Interviewer: The target is a dinitrogenase iron-molybdenum cofactor biosynthesis domain-containing protein from Campylobacterota, possibly a single domain of it.

Its sequence is: MIIVFPTTKDEGLGAKRGAHFGKANYYTVITVEDSVVKDVAIHKNPGHVTGACSDAVNNIQSLGADVLIVGGIGGEPLKKFLAIGIDVYFDDKNEILEDSLRAFLAGNVAKINPNHTCSHK

The starting binder, a nanobody, is: EVQLVESGGGVVQPGGSLRLSCAASGFSIGIVIMYWYRQAAGIERELIASISSSGRTDYVDSVKGRFTISRDNSENTMYLQMNSLRAEDTGLYYCAATYRIFPNPNDEGEMDYWGQGTLVTVSS

Where is the site?

Designer: It spans a strand carrying Val36, Val37 and Val40, loop residues including Leu13 and Ser35, and a helix bearing Glu98, Asp99, Arg102 and Leu105. Numbering is sequential along each chain, with no antibody scheme. All structures and outcomes here come from computation, not experiment.

Interviewer: Which way does affinity move with isoleucine 101 to serine, in the binder's CDR3?

Designer: Sharply downward, by prediction. Ile101 rests against the target's Val32, Ser35, Val37 and Leu105, and its backbone hydrogen-bonds to Ser35 and Arg102. The candidate has no reliable modelled placement, probably because small, polar serine suits this greasy patch poorly.

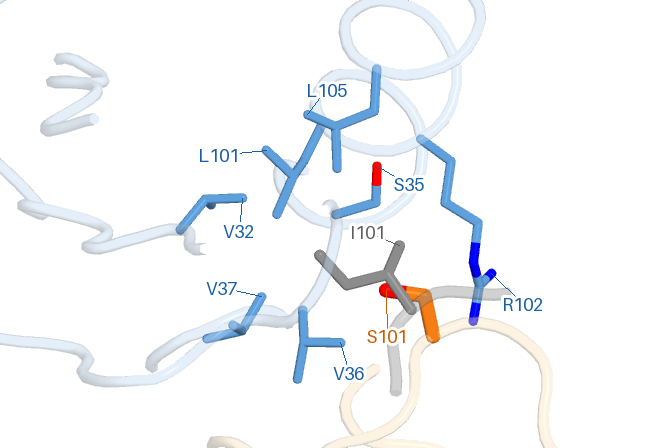
Isoleucine 101 (gray) to serine (orange), with target residues in blue, including Val32, Ser35, Val37 and Leu105. These views use one predicted model apiece and draw its polar contacts as dashes; the text goes by what most predictions agree on, which may be fewer bonds.

Interviewer: How does arginine 100 to glutamate compare with the running best?

Designer: Its predicted affinity falls far short. This CDR3 arginine only grazes the target's Ser35 and Val36, yet with glutamate the complex becomes uncertain. Charge reversal may matter, but the contacts don't explain the loss.

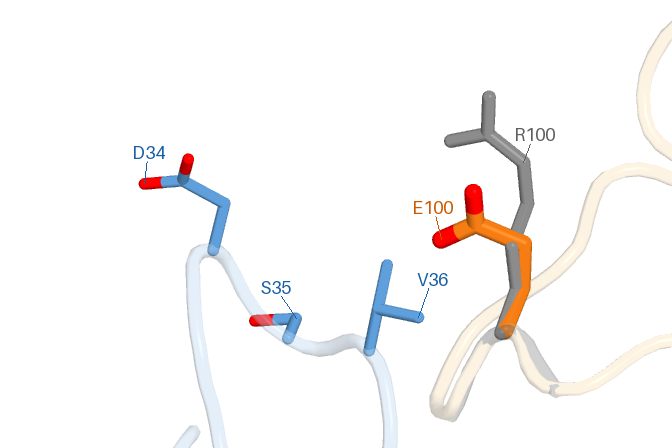
Arginine 100 to glutamate, overlaid on the earlier pose, near target Asp34, Ser35 and Val36.

Interviewer: Does phenylalanine 102 to glutamate leave the target bound more firmly?

Designer: No, much less firmly in the model. The CDR3 ring lies against the target's Ser35, Arg102 and Leu105, and no dependable arrangement emerges without it. Glutamate could in principle pair with that arginine, but the broad nonpolar surface seems more valuable.

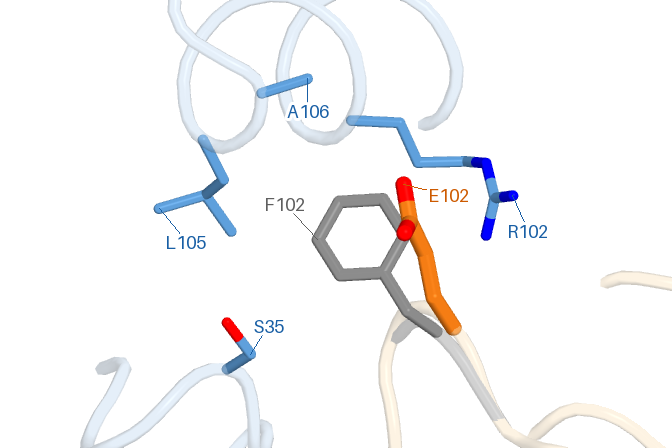
Phenylalanine 102 to glutamate, overlaid on the earlier pose, near target Ser35, Arg102 and Leu105.

Interviewer: Rate isoleucine 31 to leucine: helps, hurts, or neutral?

Designer: It hurts predicted binding greatly. Ile31, in CDR1, touches the target's Val40, while the leucine candidate cannot be placed with confidence. Both side chains are hydrophobic and equal in size, so where they branch may matter.

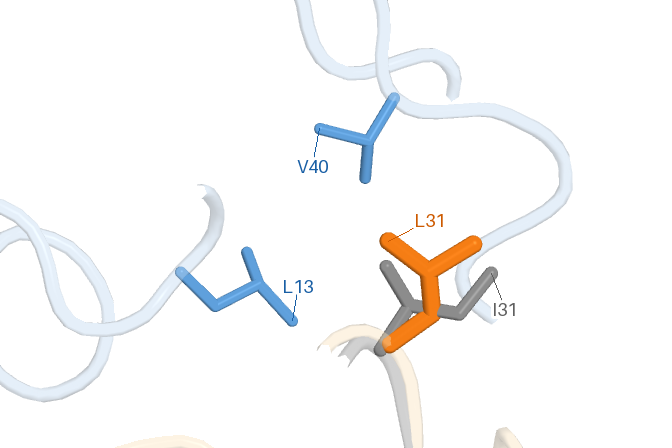
Isoleucine 31 to leucine, with target Leu13 and Val40.

Interviewer: Where does serine 54 to aspartate take affinity?

Designer: Far downward, as computed. Ser54, in CDR2, nestles against the target's Glu98, hydrogen-bonding through both backbone and hydroxyl. Aspartate plausibly repels that glutamate, though the candidate's structure is too uncertain to show it.

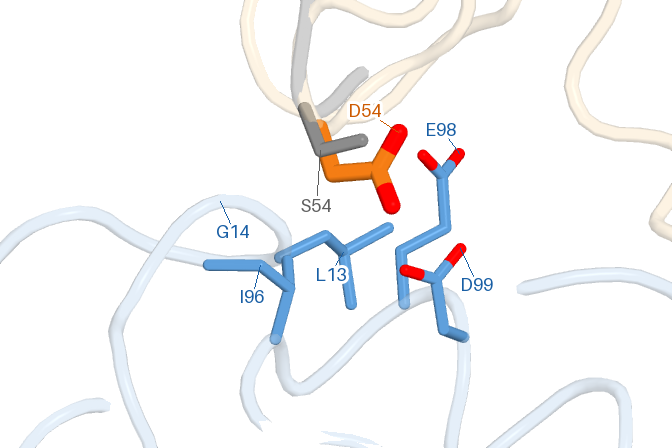
Serine 54 to aspartate, overlaid on the earlier pose, near target Glu98 and Asp99.

Interviewer: How does tyrosine 99 to leucine measure up to the running best?

Designer: It is predicted to fall far short, with no trustworthy placement. Tyr99, in CDR3, makes a backbone-to-backbone hydrogen bond with the target's Val37. Leucine could make that too, so the ring perhaps helps hold the loop in position.

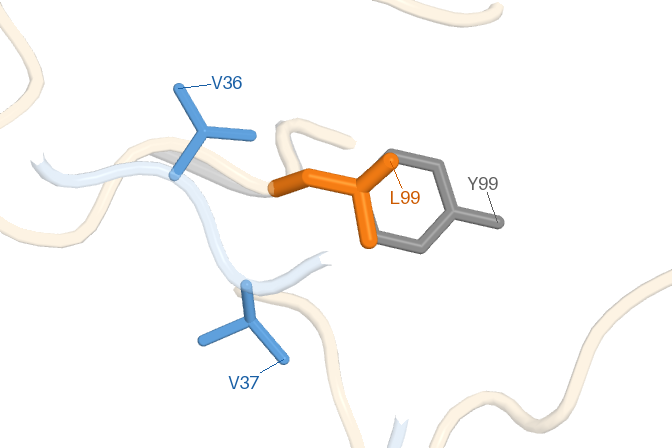
Tyrosine 99 to leucine, with target Val36 and Val37.

Interviewer: Is the target held more firmly with isoleucine 101 to valine?

Designer: Yes, more firmly by prediction, and this becomes the running best. Valine keeps the backbone bonds to the target's Ser35 and Arg102 and still touches Ser35 and Leu105. It gives up Val32 and Val37 but settles against Arg102. Being one carbon smaller and still hydrophobic may let the loop seat better.

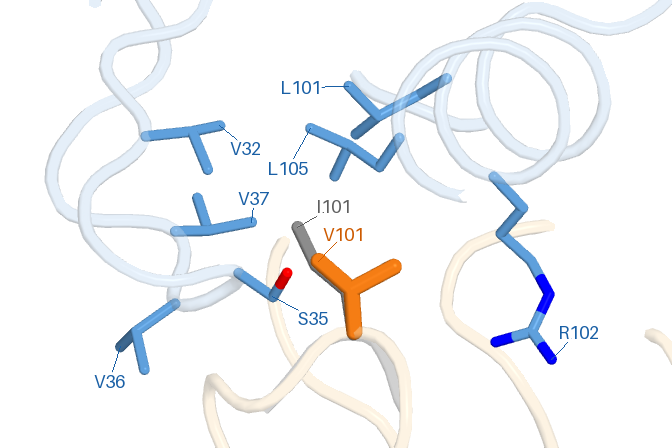
Isoleucine 101 to valine, with target Val32, Ser35, Val37, Arg102 and Leu105.

Interviewer: Does phenylalanine 102 to aspartate help, hurt, or do neither?

Designer: It hurts modelled affinity badly. The ring that covers the target's Ser35, Arg102 and Leu105 is gone, and the docking becomes doubtful. As with glutamate, an acid appears unable to replace that packing.

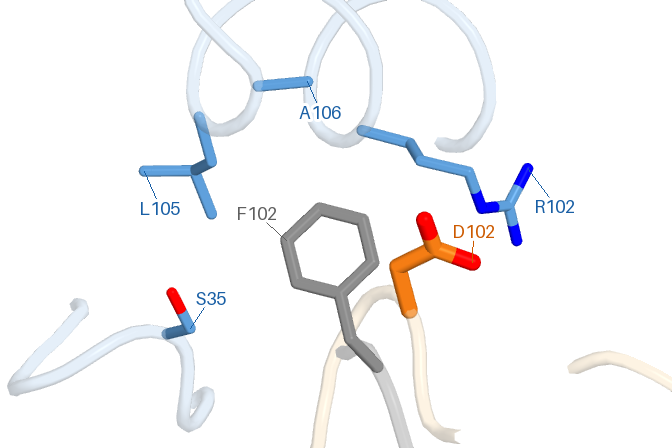
Phenylalanine 102 to aspartate, with target Ser35, Arg102 and Leu105.

Interviewer: Which direction does affinity go with isoleucine 33 to tyrosine?

Designer: Steeply downward in the prediction. Ile33, in CDR1, merely brushes the target's Glu98 and Arg102. A bulky tyrosine might crowd that helix or the neighbouring binder loops, but there is no credible complex to confirm it.

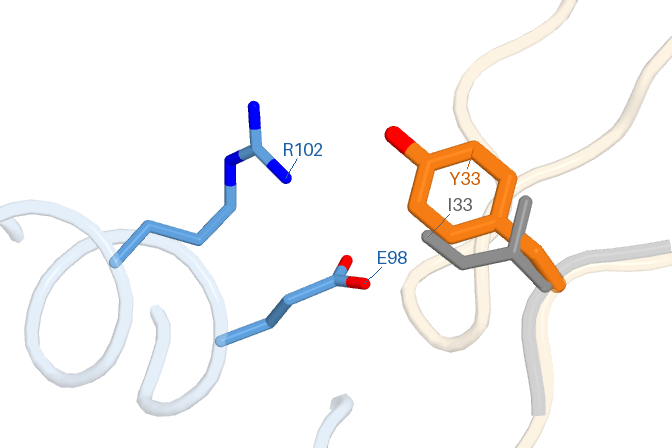
Isoleucine 33 to tyrosine, with target Glu98 and Arg102.

Interviewer: How does glycine 109 to serine compare with the running best?

Designer: It outperforms it in predicted affinity and is carried forward alongside Val101. Neither residue at this CDR3 position keeps a lasting contact with the target, so the contacts offer no explanation. Serine is less flexible and might steady the loop.

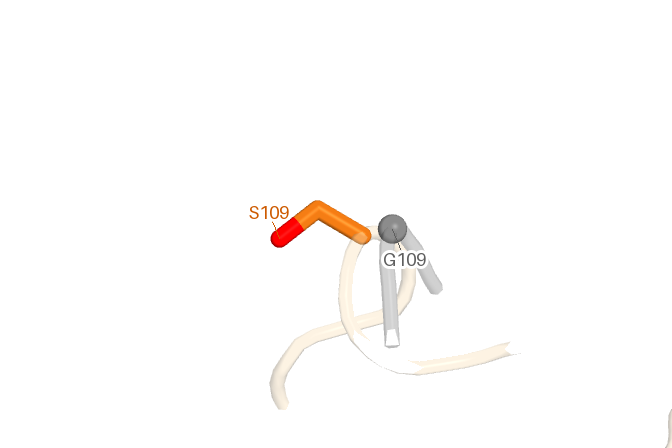
Glycine 109 to serine, with no target residue near enough to draw.

Interviewer: Does valine 101 to asparagine give a firmer hold?

Designer: No, a far weaker one is expected. Val101 fits against the target's Ser35, Arg102 and Leu105, whereas the asparagine candidate finds no convincing fit. Together with the serine result at this position, that suggests a need for a nonpolar side chain.

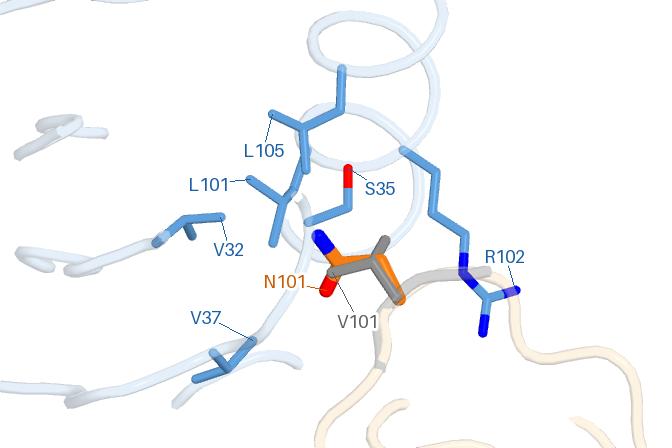
Valine 101 to asparagine, overlaid on the earlier pose, near target Ser35, Arg102 and Leu105.

Interviewer: Rate serine 54 to tyrosine: helps, hurts, or neutral?

Designer: It hurts computed binding severely and leaves the binder's position unclear. Serine sits close against the target's Glu98. Tyrosine also has a hydroxyl, but at the end of a large ring, probably too far out to make the same hydrogen bond.

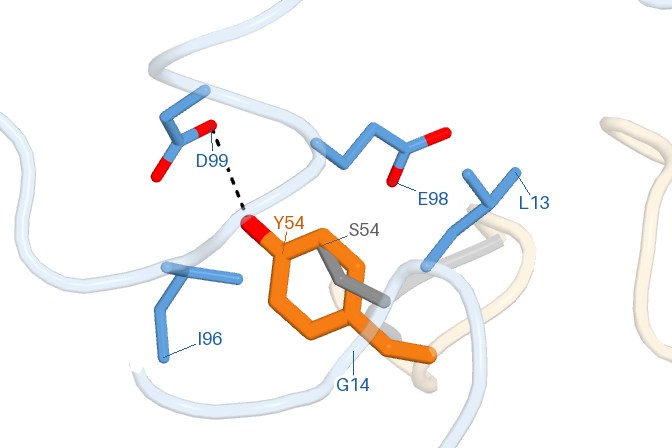
Serine 54 to tyrosine, with target Leu13, Gly14, Ile96 and Glu98.

Interviewer: Which way does affinity move with serine 53 to phenylalanine?

Designer: Upward, by prediction, so the change joins Val101 and Ser109 in the running best. Ser53, in CDR2, touches the target's Leu13 and hydrogen-bonds to Glu98 through backbone and side chain. Phenylalanine loses the side-chain bond, keeps the backbone one, and lies across Leu13, Val37 and Glu98. Covering more nonpolar surface likely outweighs the lost bond.

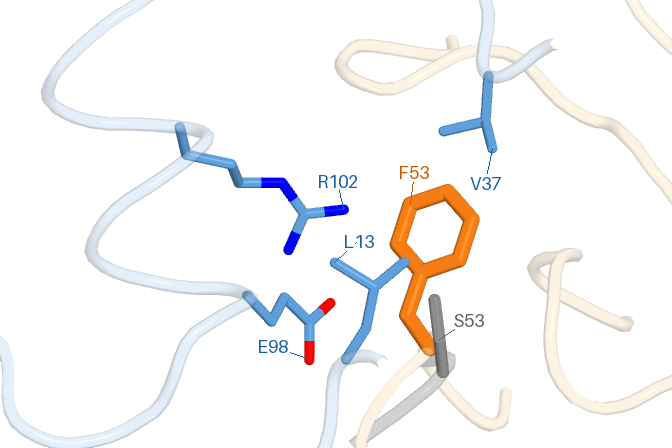
Serine 53 to phenylalanine, with target Leu13, Val37 and Glu98.

Interviewer: How does serine 52 to aspartate stand against the running best?

Designer: It matches it closely in predicted affinity, and Ser52 stays. That CDR2 serine hydrogen-bonds to the target's Glu98, whereas aspartate presses a like charge against it. Meanwhile the binder's Arg56 gains a salt bridge to Glu98, and Ser54 loses its packing there. These effects may roughly cancel.

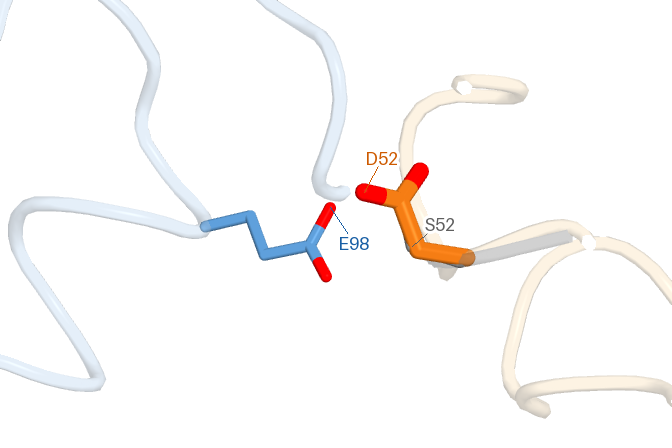
Serine 52 to aspartate, with target Glu98.

Interviewer: Does serine 54 to lysine leave the target bound more firmly?

Designer: No, far less firmly as modelled. Lysine removes the hydroxyl that bonds to the target's Glu98, and despite the complementary charge, no reliable complex results. With aspartate and tyrosine also faring poorly, serine's small size and short-reach hydrogen bond seem to be what count.

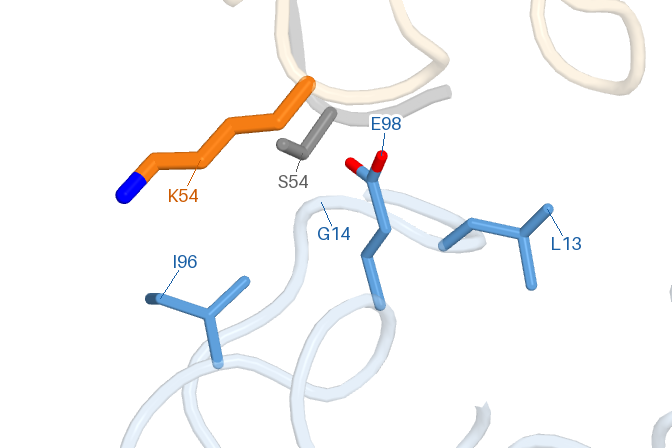
Serine 54 to lysine, with target Leu13, Gly14, Ile96 and Glu98.

Interviewer: Which candidate is best overall?

Designer: The one combining isoleucine 101 to valine, glycine 109 to serine and serine 53 to phenylalanine. It is predicted to bind far better than the start, with a confidently modelled interface.

Its sequence is: EVQLVESGGGVVQPGGSLRLSCAASGFSIGIVIMYWYRQAAGIERELIASISFSGRTDYVDSVKGRFTISRDNSENTMYLQMNSLRAEDTGLYYCAATYRVFPNPNDESEMDYWGQGTLVTVSS

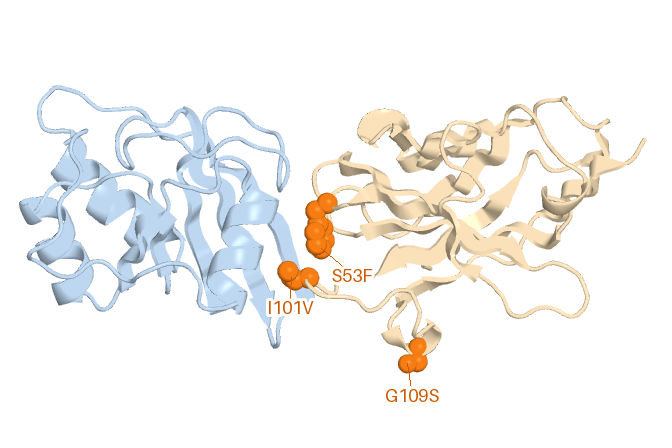
The final complex, with the target pale blue, the binder pale orange and the side chains that differ from the start as orange spheres.

Interviewer: What does this target want from a binder?

Designer: The predictions favor two main contact regions. In CDR3, Tyr99 and Val101 pair their backbones with the target's Val37 and Ser35, while compact, nonpolar Val101 and aromatic Phe102 cover the target's Arg102 and Leu105. In CDR2, small Ser52 and Ser54 hydrogen-bond to the target's Glu98, Phe53 spreads a ring over its Leu13 and Val37, and Arg56 forms a salt bridge with its Asp99.

They also favor keeping the binder's Ile31 against target Val40, along with Ile33, Arg100 and Ser109, although those three make little or no contact. In the binder, they argue against polar residues at 101, acids at 100 or 102, larger or charged residues at 54, tyrosine at 33, and leucine at 31 or 99.